Target: RO2_1, a de novo designed protein.

Target sequence: MGSSHHHHHHSSGLVPRGSHMRLVVLIVSNDKKLIEEARKMAEKANLELITVPGSPEEAIRLAQEIAEKAPGPVKVLVLITGSADPDEKTKAKKAAEEARKWNVRVRTVTSPDEAKRWIKEFSEE

Starting binder sequence: MSEEDEEIEVSIYLVFRNKDGEVVLEYSRRGKMTYSELREFLREILRIAKSRDYEYPYIAFSEDEDEEEALEYYEEILEE

Predicted starting complex, target first:
């Protein structure tokens, strides 16, 4: 009885010194300059970058899927540029609320400098 | 100590396109990770891209031969 209890605690090779947080950024944009600047910041910060065109809702769902299925601890930041469509904004807000349970954070950005600031802040948390 | 704890230096760049040749997802990662982390993440992102009907093996190759070699490596990982 006691030795299996002690063994279970000392199988802590699984608990580890390597419990570092995996950081993933998704960018929803067609702005090539913003994407390139964000890519440079992400590479400097040693984080994963995914870029997708088009739908913020789909990107947030992808972020949730990545976080939900990740084998270890992960945070995901979704950066969205330019959407004027009210229906798309409403769908994205609902998706973002659901994704919050999965350590997914969503921000709207209007410039490359703003995207870089969010990525830097995200990497330092 | 297992091989899964060993870190390797990676430079990963994947471009996924739809049937019209438009880029629908780009993935990039540079730095160190363990073999286990690399394998699991590549399985995850490639499976997600495939389920969304992206054309992974037909992503247009640039003139950069390193990109083509990286794609071959990642296809080998998927076959495991």

Nobody has measured binding here: the structures and the effects described below are all the output of a computational prediction.

What does Glu44Asn do, in the binder's first helix? It is computed to be strongly favorable, and it becomes the reference. The starting design has no reliably modelled pose, so there are no earlier contacts to compare. In the new model, Asn44 hydrogen-bonds to the target's Arg22 and lies against it. Charge alone doesn't explain the gain, since glutamate could also have suited an arginine.

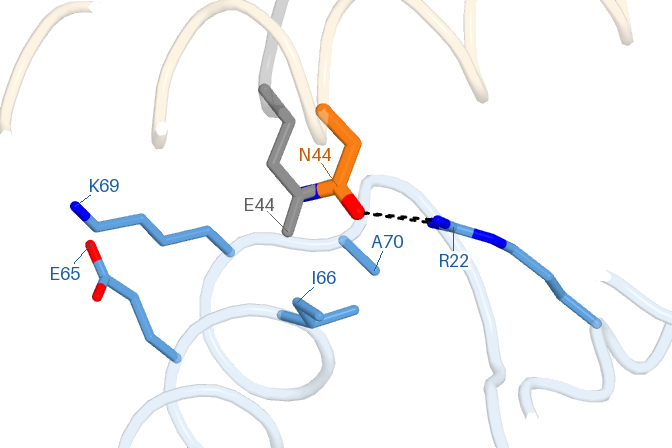
Glu44Asn in close-up, with the old side chain in gray, the new one in orange and the target's Arg22, Glu65, Ile66, Lys69 and Ala70 in blue. Each close-up shows one of several predicted models, with close polar atoms joined by dashes; the text goes by what most predictions agree on, which may be fewer bonds.

Next, Arg30Ala + Arg52Leu: how does the binder fare when two arginines, one in its second strand and one in its first helix, become small or greasy? Predicted affinity falls sharply, and the reference stays. Before the change, Arg30 rests against the target's Glu43, while Arg52 touches Leu62 and forms a salt bridge with Glu65. The variant can't be placed with confidence. Losing positive charge beside two target glutamates may contribute, but this step can't divide the blame.

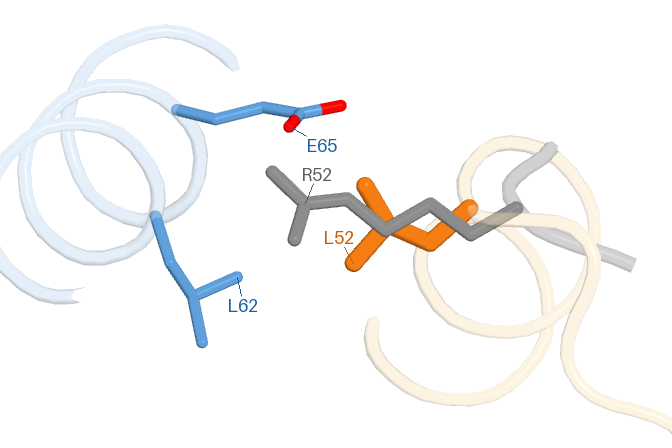
Arg52Leu laid onto the earlier design's pose, near the target's Leu62 and Glu65.

What if a single oxygen is removed from the second strand, by Ser28Ala? The variant is expected to be a much weaker binder, so the reference is unchanged. Ser28 pairs with the target's Leu49, backbone to backbone. Alanine has a backbone too, so the recorded contact doesn't explain the loss; the model simply no longer settles on a dependable pose.

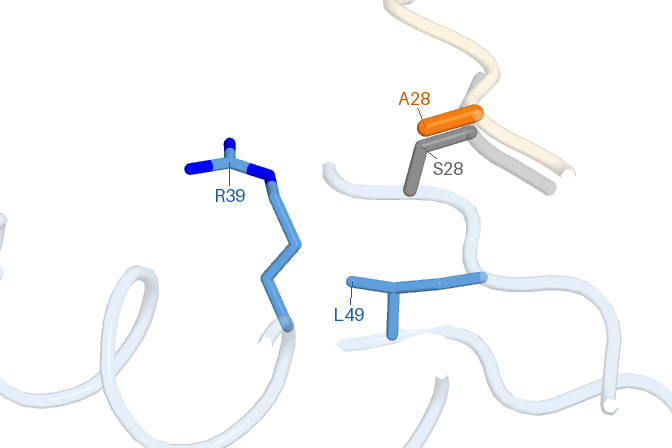
Ser28Ala, shown with the target's Arg39 and Leu49.

One residue along, Arg29Gln swaps a charged side chain for a neutral polar one. Does that matter? It is computed to be strongly unfavorable and is not kept. Arg29 lies along the target's Glu48 and forms a salt bridge with it. Glutamine can't supply that positive charge, a likely reason why the predicted pose becomes unreliable.

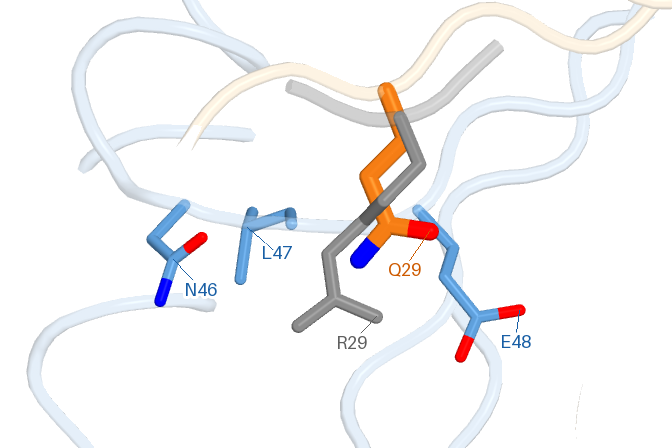
Arg29Gln laid onto the earlier design's pose, beside the target's Asn46, Leu47 and Glu48.

How about Val24Ile, which adds one carbon to a side chain in the same strand? Predicted affinity drops by a large margin, and the reference holds. Val24 makes only slight contact with the target's Val52 and Pro53, and the variant has no trustworthy pose. Such light contact doesn't explain so large an effect.

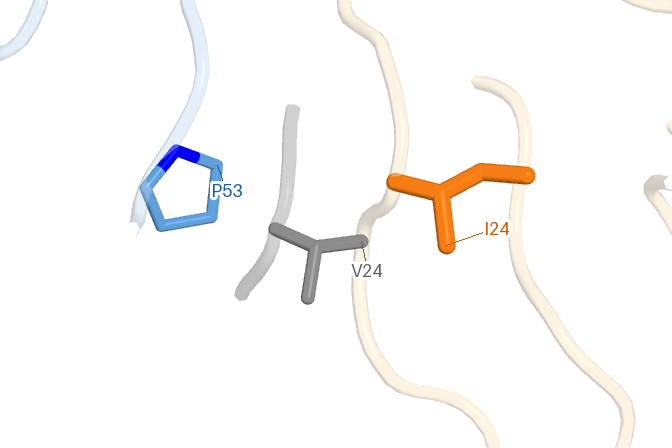
Val24Ile, drawn with the target's Pro53.

Leu25Met, also in the second strand, trades a branched hydrophobic side chain for a longer, more flexible one. Which does the target prefer? Methionine: predicted affinity rises, and this substitution joins the reference. Leu25 touches the target's Ile50, Val52 and Leu62; Met25 keeps the first two and gives up Leu62. Elsewhere, the binder's Asn44 now reaches Ala70. Perhaps methionine's flexibility helps it settle against the strand, though the contacts alone don't settle the matter.

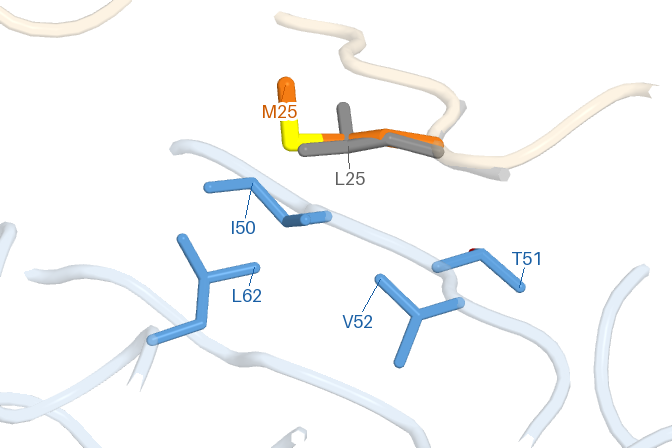
Leu25Met, with the target's Ile50, Thr51, Val52 and Leu62.

What follows when three first-helix positions change together, as Glu40Trp + Phe41Arg + Ile45Gly? The combination is expected to bind far more weakly, and it is dropped. In the reference, Glu40 sits against the target's Pro71, Phe41 against Arg22 and Glu48, and Ile45 against Ile66. None of these contacts can be modelled reliably afterwards. Arginine at 41 would bring positive charge toward the target's Arg22, a plausible problem, but the three effects can't be separated.

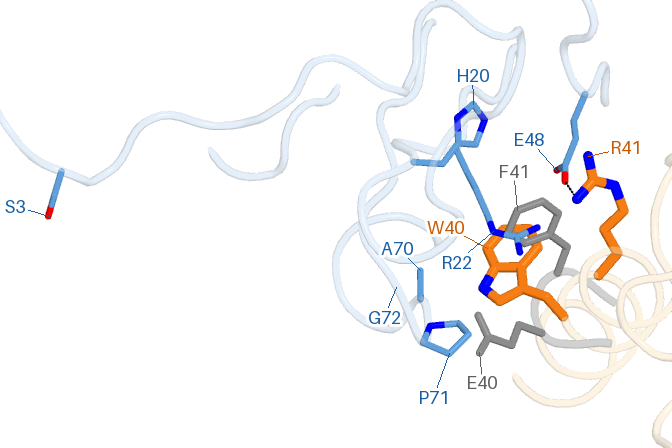
Glu40Trp and Phe41Arg, with nearby target residues including Arg22, Glu48, Ala70 and Pro71.

Now try two threonines in the second strand: Met25Thr + Ser28Thr. The pair is computed to be strongly unfavorable, leaving the reference as it was. Met25 had covered the target's Ile50 and Val52, while Ser28 had paired through its backbone with Leu49. Threonine is shorter and more polar than methionine, so it may cover that greasy patch poorly. With both positions altered and no dependable pose, that remains a partial explanation.

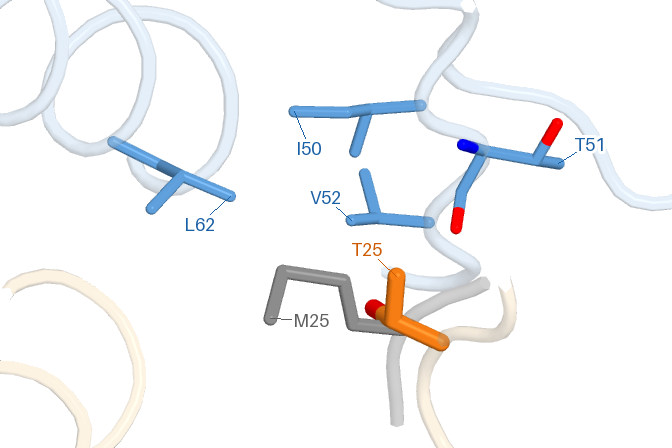
Met25Thr laid onto the earlier design's pose, near the target's Ile50, Thr51, Val52 and Leu62.

Tyr27Arg + Gly31Leu + Lys32Thr alters the second strand, the loop after it and the start of the third strand. Where does that leave predicted affinity? Much lower, so the reference carries on. Tyr27 had hydrogen-bonded to the target's Glu48 and rested on both Glu48 and Ile50; Gly31 and Lys32 had only grazed Asn46. An arginine could still attract Glu48, but it lacks tyrosine's aromatic ring. That may matter, though any of the three could be responsible.

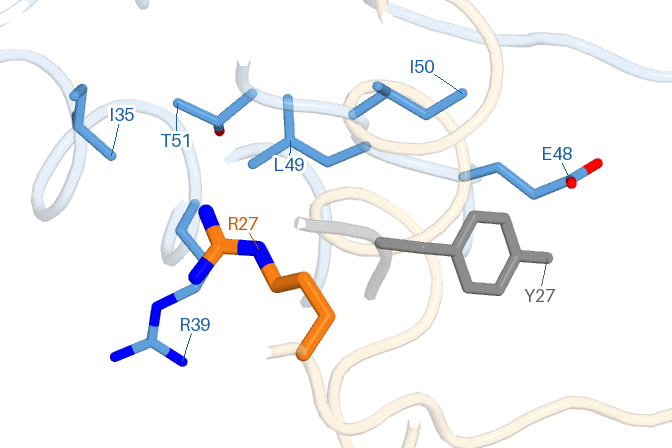
Tyr27Arg laid onto the earlier design's pose, with target residues including Glu48, Leu49 and Ile50.

Can two positive residues trade types, as Arg29Lys + Lys32Arg? Predicted affinity rises, and both substitutions enter the reference. Lys29 keeps its hydrogen bonds to the side chain and backbone of the target's Asn46 and still lies against Asn46 and Glu48, while contact with Leu47 and the salt bridge to Glu48 disappear. Arg32 gains a hydrogen bond to Asn46 through its own backbone. Positive charge is retained at both positions, which may be why the swap is tolerated; which change brings the gain isn't shown.

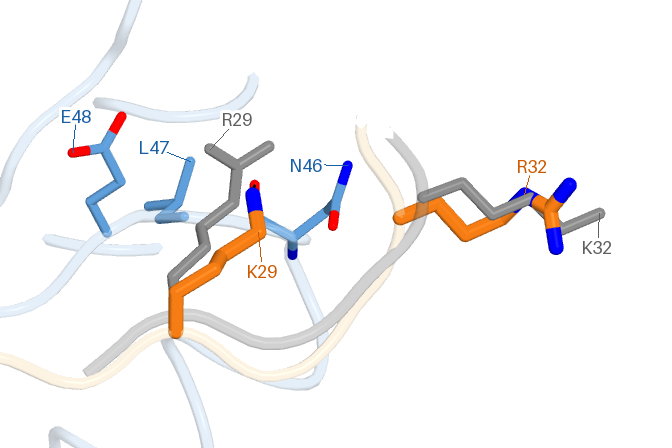
Arg29Lys and Lys32Arg beside the target's Asn46, Leu47 and Glu48.

Back in the first helix, how much does the polar group at position 44 contribute? Asn44Ala tests it, and the prediction barely moves; the reference is retained. Alanine loses the hydrogen bonds to the target's Arg22 and to the backbone of Ile66 but keeps touching Ala70. Meanwhile, the binder's Glu37 gains a backbone hydrogen bond to Arg22, and Phe41 reaches Val24 and Ile66. These new contacts may offset the lost ones.

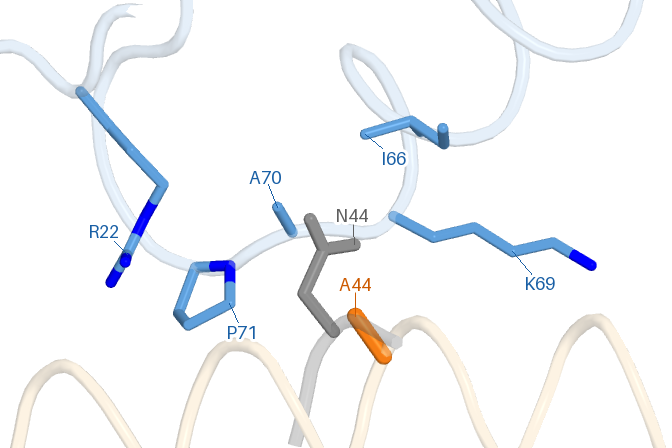
Asn44Ala, with the target's Arg22, Ile66, Lys69, Ala70 and Pro71.

And at the same position, Asn44Arg? This one is expected to be a much weaker binder, so asparagine stays. Arg44 touches the target's Ile66 and Ala70, and the binder's Glu37 now lies against Arg22, but both of asparagine's hydrogen bonds are gone. The new side chain also sits close to the target's Arg22, and repulsion between like charges is a reasonable explanation.

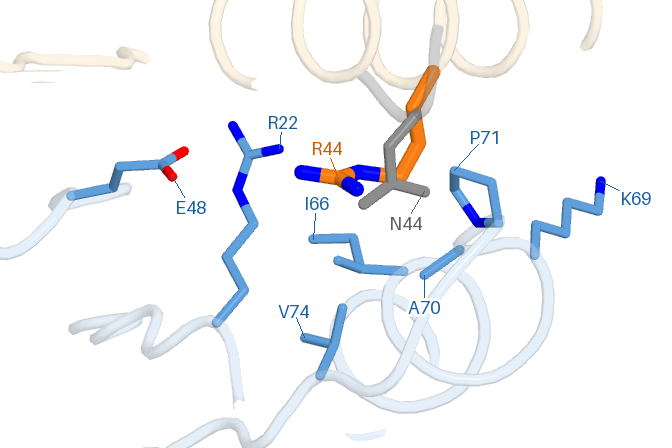
Asn44Arg, with target residues including Arg22, Ile66, Lys69 and Ala70.

Glu26Asp shortens an acidic side chain in the second strand by one carbon. Is so small a trim noticed? Yes: it is computed to be strongly unfavorable and isn't adopted. Glu26 pairs backbone to backbone with the target's Thr51. In the variant the whole pose shifts and that pairing is lost, as are Met25's contact with Val52 and Arg52's with Leu62. Charge is unchanged, so the difference in side-chain length is the likelier trigger.

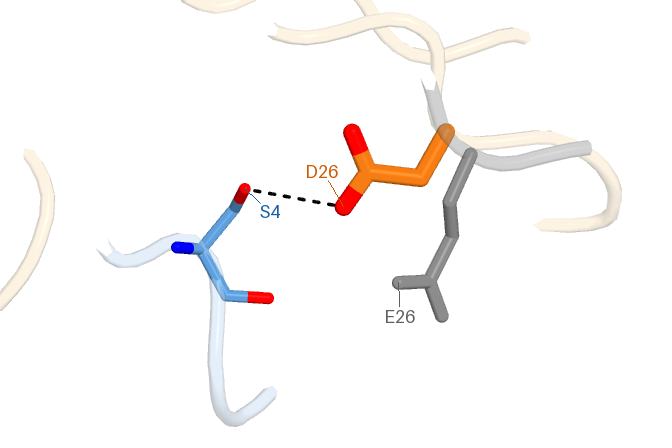
Glu26Asp, with the old binder laid onto the new pose and the target's Ser4 drawn.

What do two hydroxyl groups contribute? Tyr27Phe + Ser51Ala removes one from the second strand and one from the first helix. Predicted affinity falls, and the reference stands. Phe27 still rests on the target's Glu48 and Ile50 but can't make tyrosine's hydrogen bond to Glu48, a probable part of the cost. Ser51's slight contact with Glu65 and Lys69 also vanishes, as does Arg32's backbone hydrogen bond to Asn46, so the shares remain unclear.

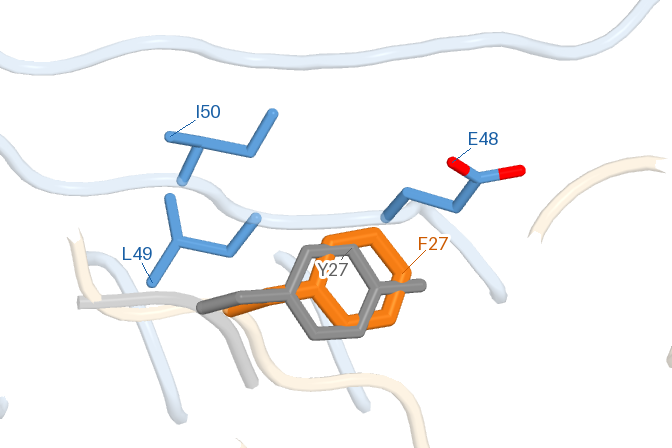
Tyr27Phe, with the target's Glu48, Leu49 and Ile50.

Consider Glu26Pro + Glu40Asn + Ile48Leu, one substitution in the second strand and two in the first helix. Does the interface accept them? The trio is expected to bind far less well, and the reference is kept. Glu26 had paired with the target's Thr51, Glu40 had met Pro71, and Ile48 had lain against Glu65 and Ile66. Proline generally suits strand pairing badly, which makes it a suspect, but the model gives no reliable pose and the trio isn't separated.

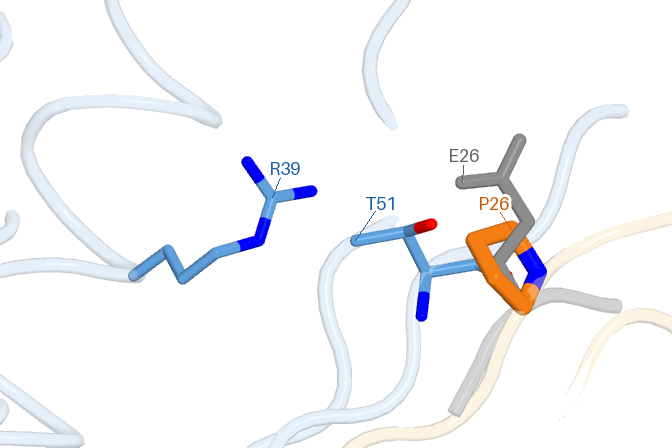
Glu26Pro laid onto the earlier design's pose, near the target's Arg39 and Thr51.

Would large aromatic side chains do more, as in Glu26Phe + Asn44Trp? Predicted affinity falls steeply, and neither is carried forward. Yet contacts multiply: Phe26 keeps the backbone pairing with the target's Thr51 and leans on it, while Trp44 spreads over Arg22, Val24, Ile66, Lys69, Ala70 and Pro71. Ser51 also gains a hydrogen bond to Lys69. Asparagine's hydrogen bond to Arg22 is lost, and so is Ile48's contact with Glu65. Bulk may be forcing a poorer fit, but the contacts don't prove it.

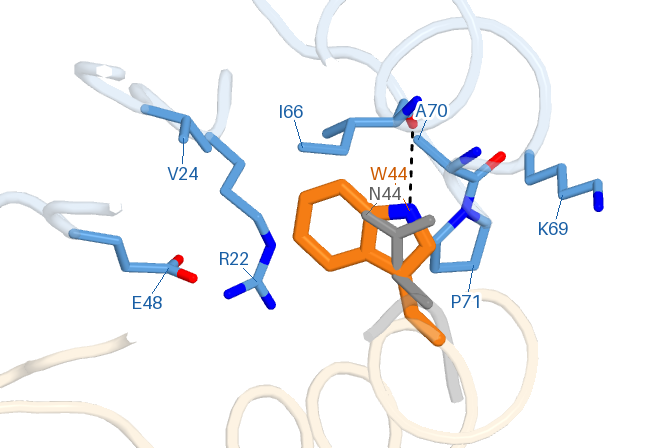
Asn44Trp, with target residues including Arg22, Val24, Ile66, Ala70 and Pro71.

What about positions away from the target? Ala60Ser + Glu65Lys + Leu71Lys changes the fourth strand and the second helix. The set is computed to be favorable and becomes part of the reference. None of the three residues has a lasting contact with the target before or after, so the interface doesn't explain the gain, and no single substitution can claim it.

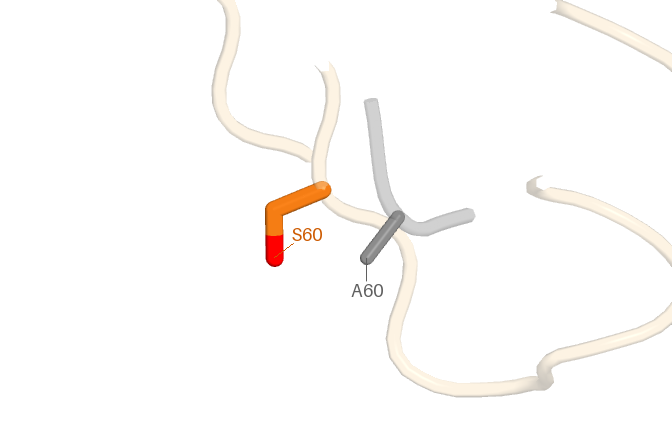
Ala60Ser, with no target residue close enough to be drawn.

Lys29Arg puts arginine back in the second strand while leaving Arg32 in place. Which residue does position 29 favor? Lysine: the variant is expected to be a weaker binder and is set aside. Arg29 regains a salt bridge with the target's Glu48 and keeps a hydrogen bond to Asn46, but loses the one to Asn46's backbone. Both side chains are positive, so charge alone can't explain the difference; the lost Asn46 contacts may.

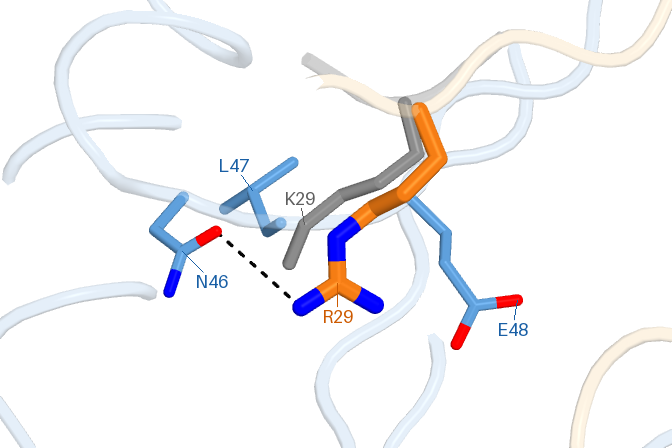
Lys29Arg beside the target's Asn46, Leu47 and Glu48.

Finally, does position 30 need its positive charge? Arg30Thr leaves predicted affinity about where it was, and the reference keeps its arginine. Thr30, like Arg30, rests against the target's Glu43. That shared contact may be enough here, without a charge to match the glutamate's.

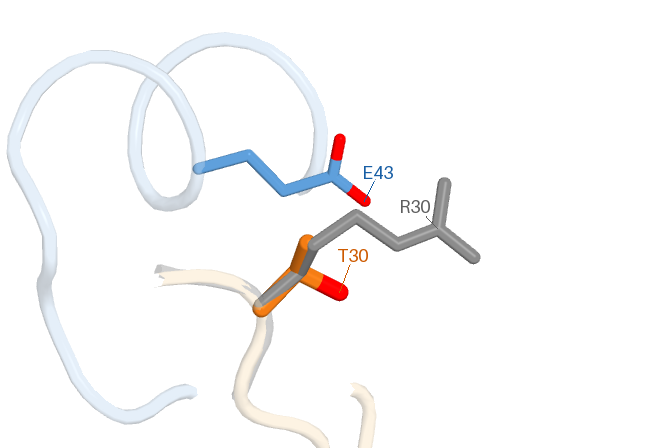
Arg30Thr, with the target's Glu43.

The best design overall is therefore the reference formed at the Ala60Ser + Glu65Lys + Leu71Lys step, which is predicted to bind far better than the starting design.

Final binder sequence: MSEEDEEIEVSIYLVFRNKDGEVVMEYSKRGRMTYSELREFLRNILRIAKSRDYEYPYISFSEDKDEEEAKEYYEEILEE

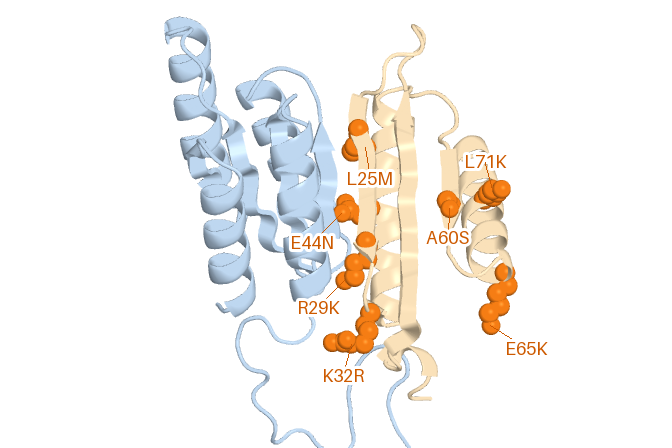
The whole final complex, with the target in pale blue, the binder in pale orange and the side chains that differ from the start as orange spheres.

What, then, does this target want from a binder? The predictions favor a second strand that pairs with the target's Leu49 and Thr51 through the backbones of Ser28 and Glu26. Keep both residues: even Ser28Ala and Glu26Asp, each made alone, are costly. Val24 also belongs on the list to preserve, though the reason is unclear. Position 25 favors a flexible hydrophobic side chain, methionine over leucine, against Ile50 and Val52. Tyrosine looks best at 27, where it combines a ring with a hydrogen bond to Glu48, though its replacements were tested only alongside other changes. Position 29 wants positive charge, with lysine ahead of arginine and glutamine far behind. Position 30 accepts threonine as readily as arginine.

On the first helix, position 44 favors a small side chain, asparagine or alanine. Avoid arginine there, close to the target's Arg22, and be wary of tryptophan, which failed only in combination. Phe41, Ile45 and Ile48 offer hydrophobic contact, Glu40 meets Pro71, and Arg52 pairs with Glu65. Keeping them is prudent, but their individual worth is unresolved. Finally, more contact didn't guarantee a better prediction, and substitutions away from the interface also counted.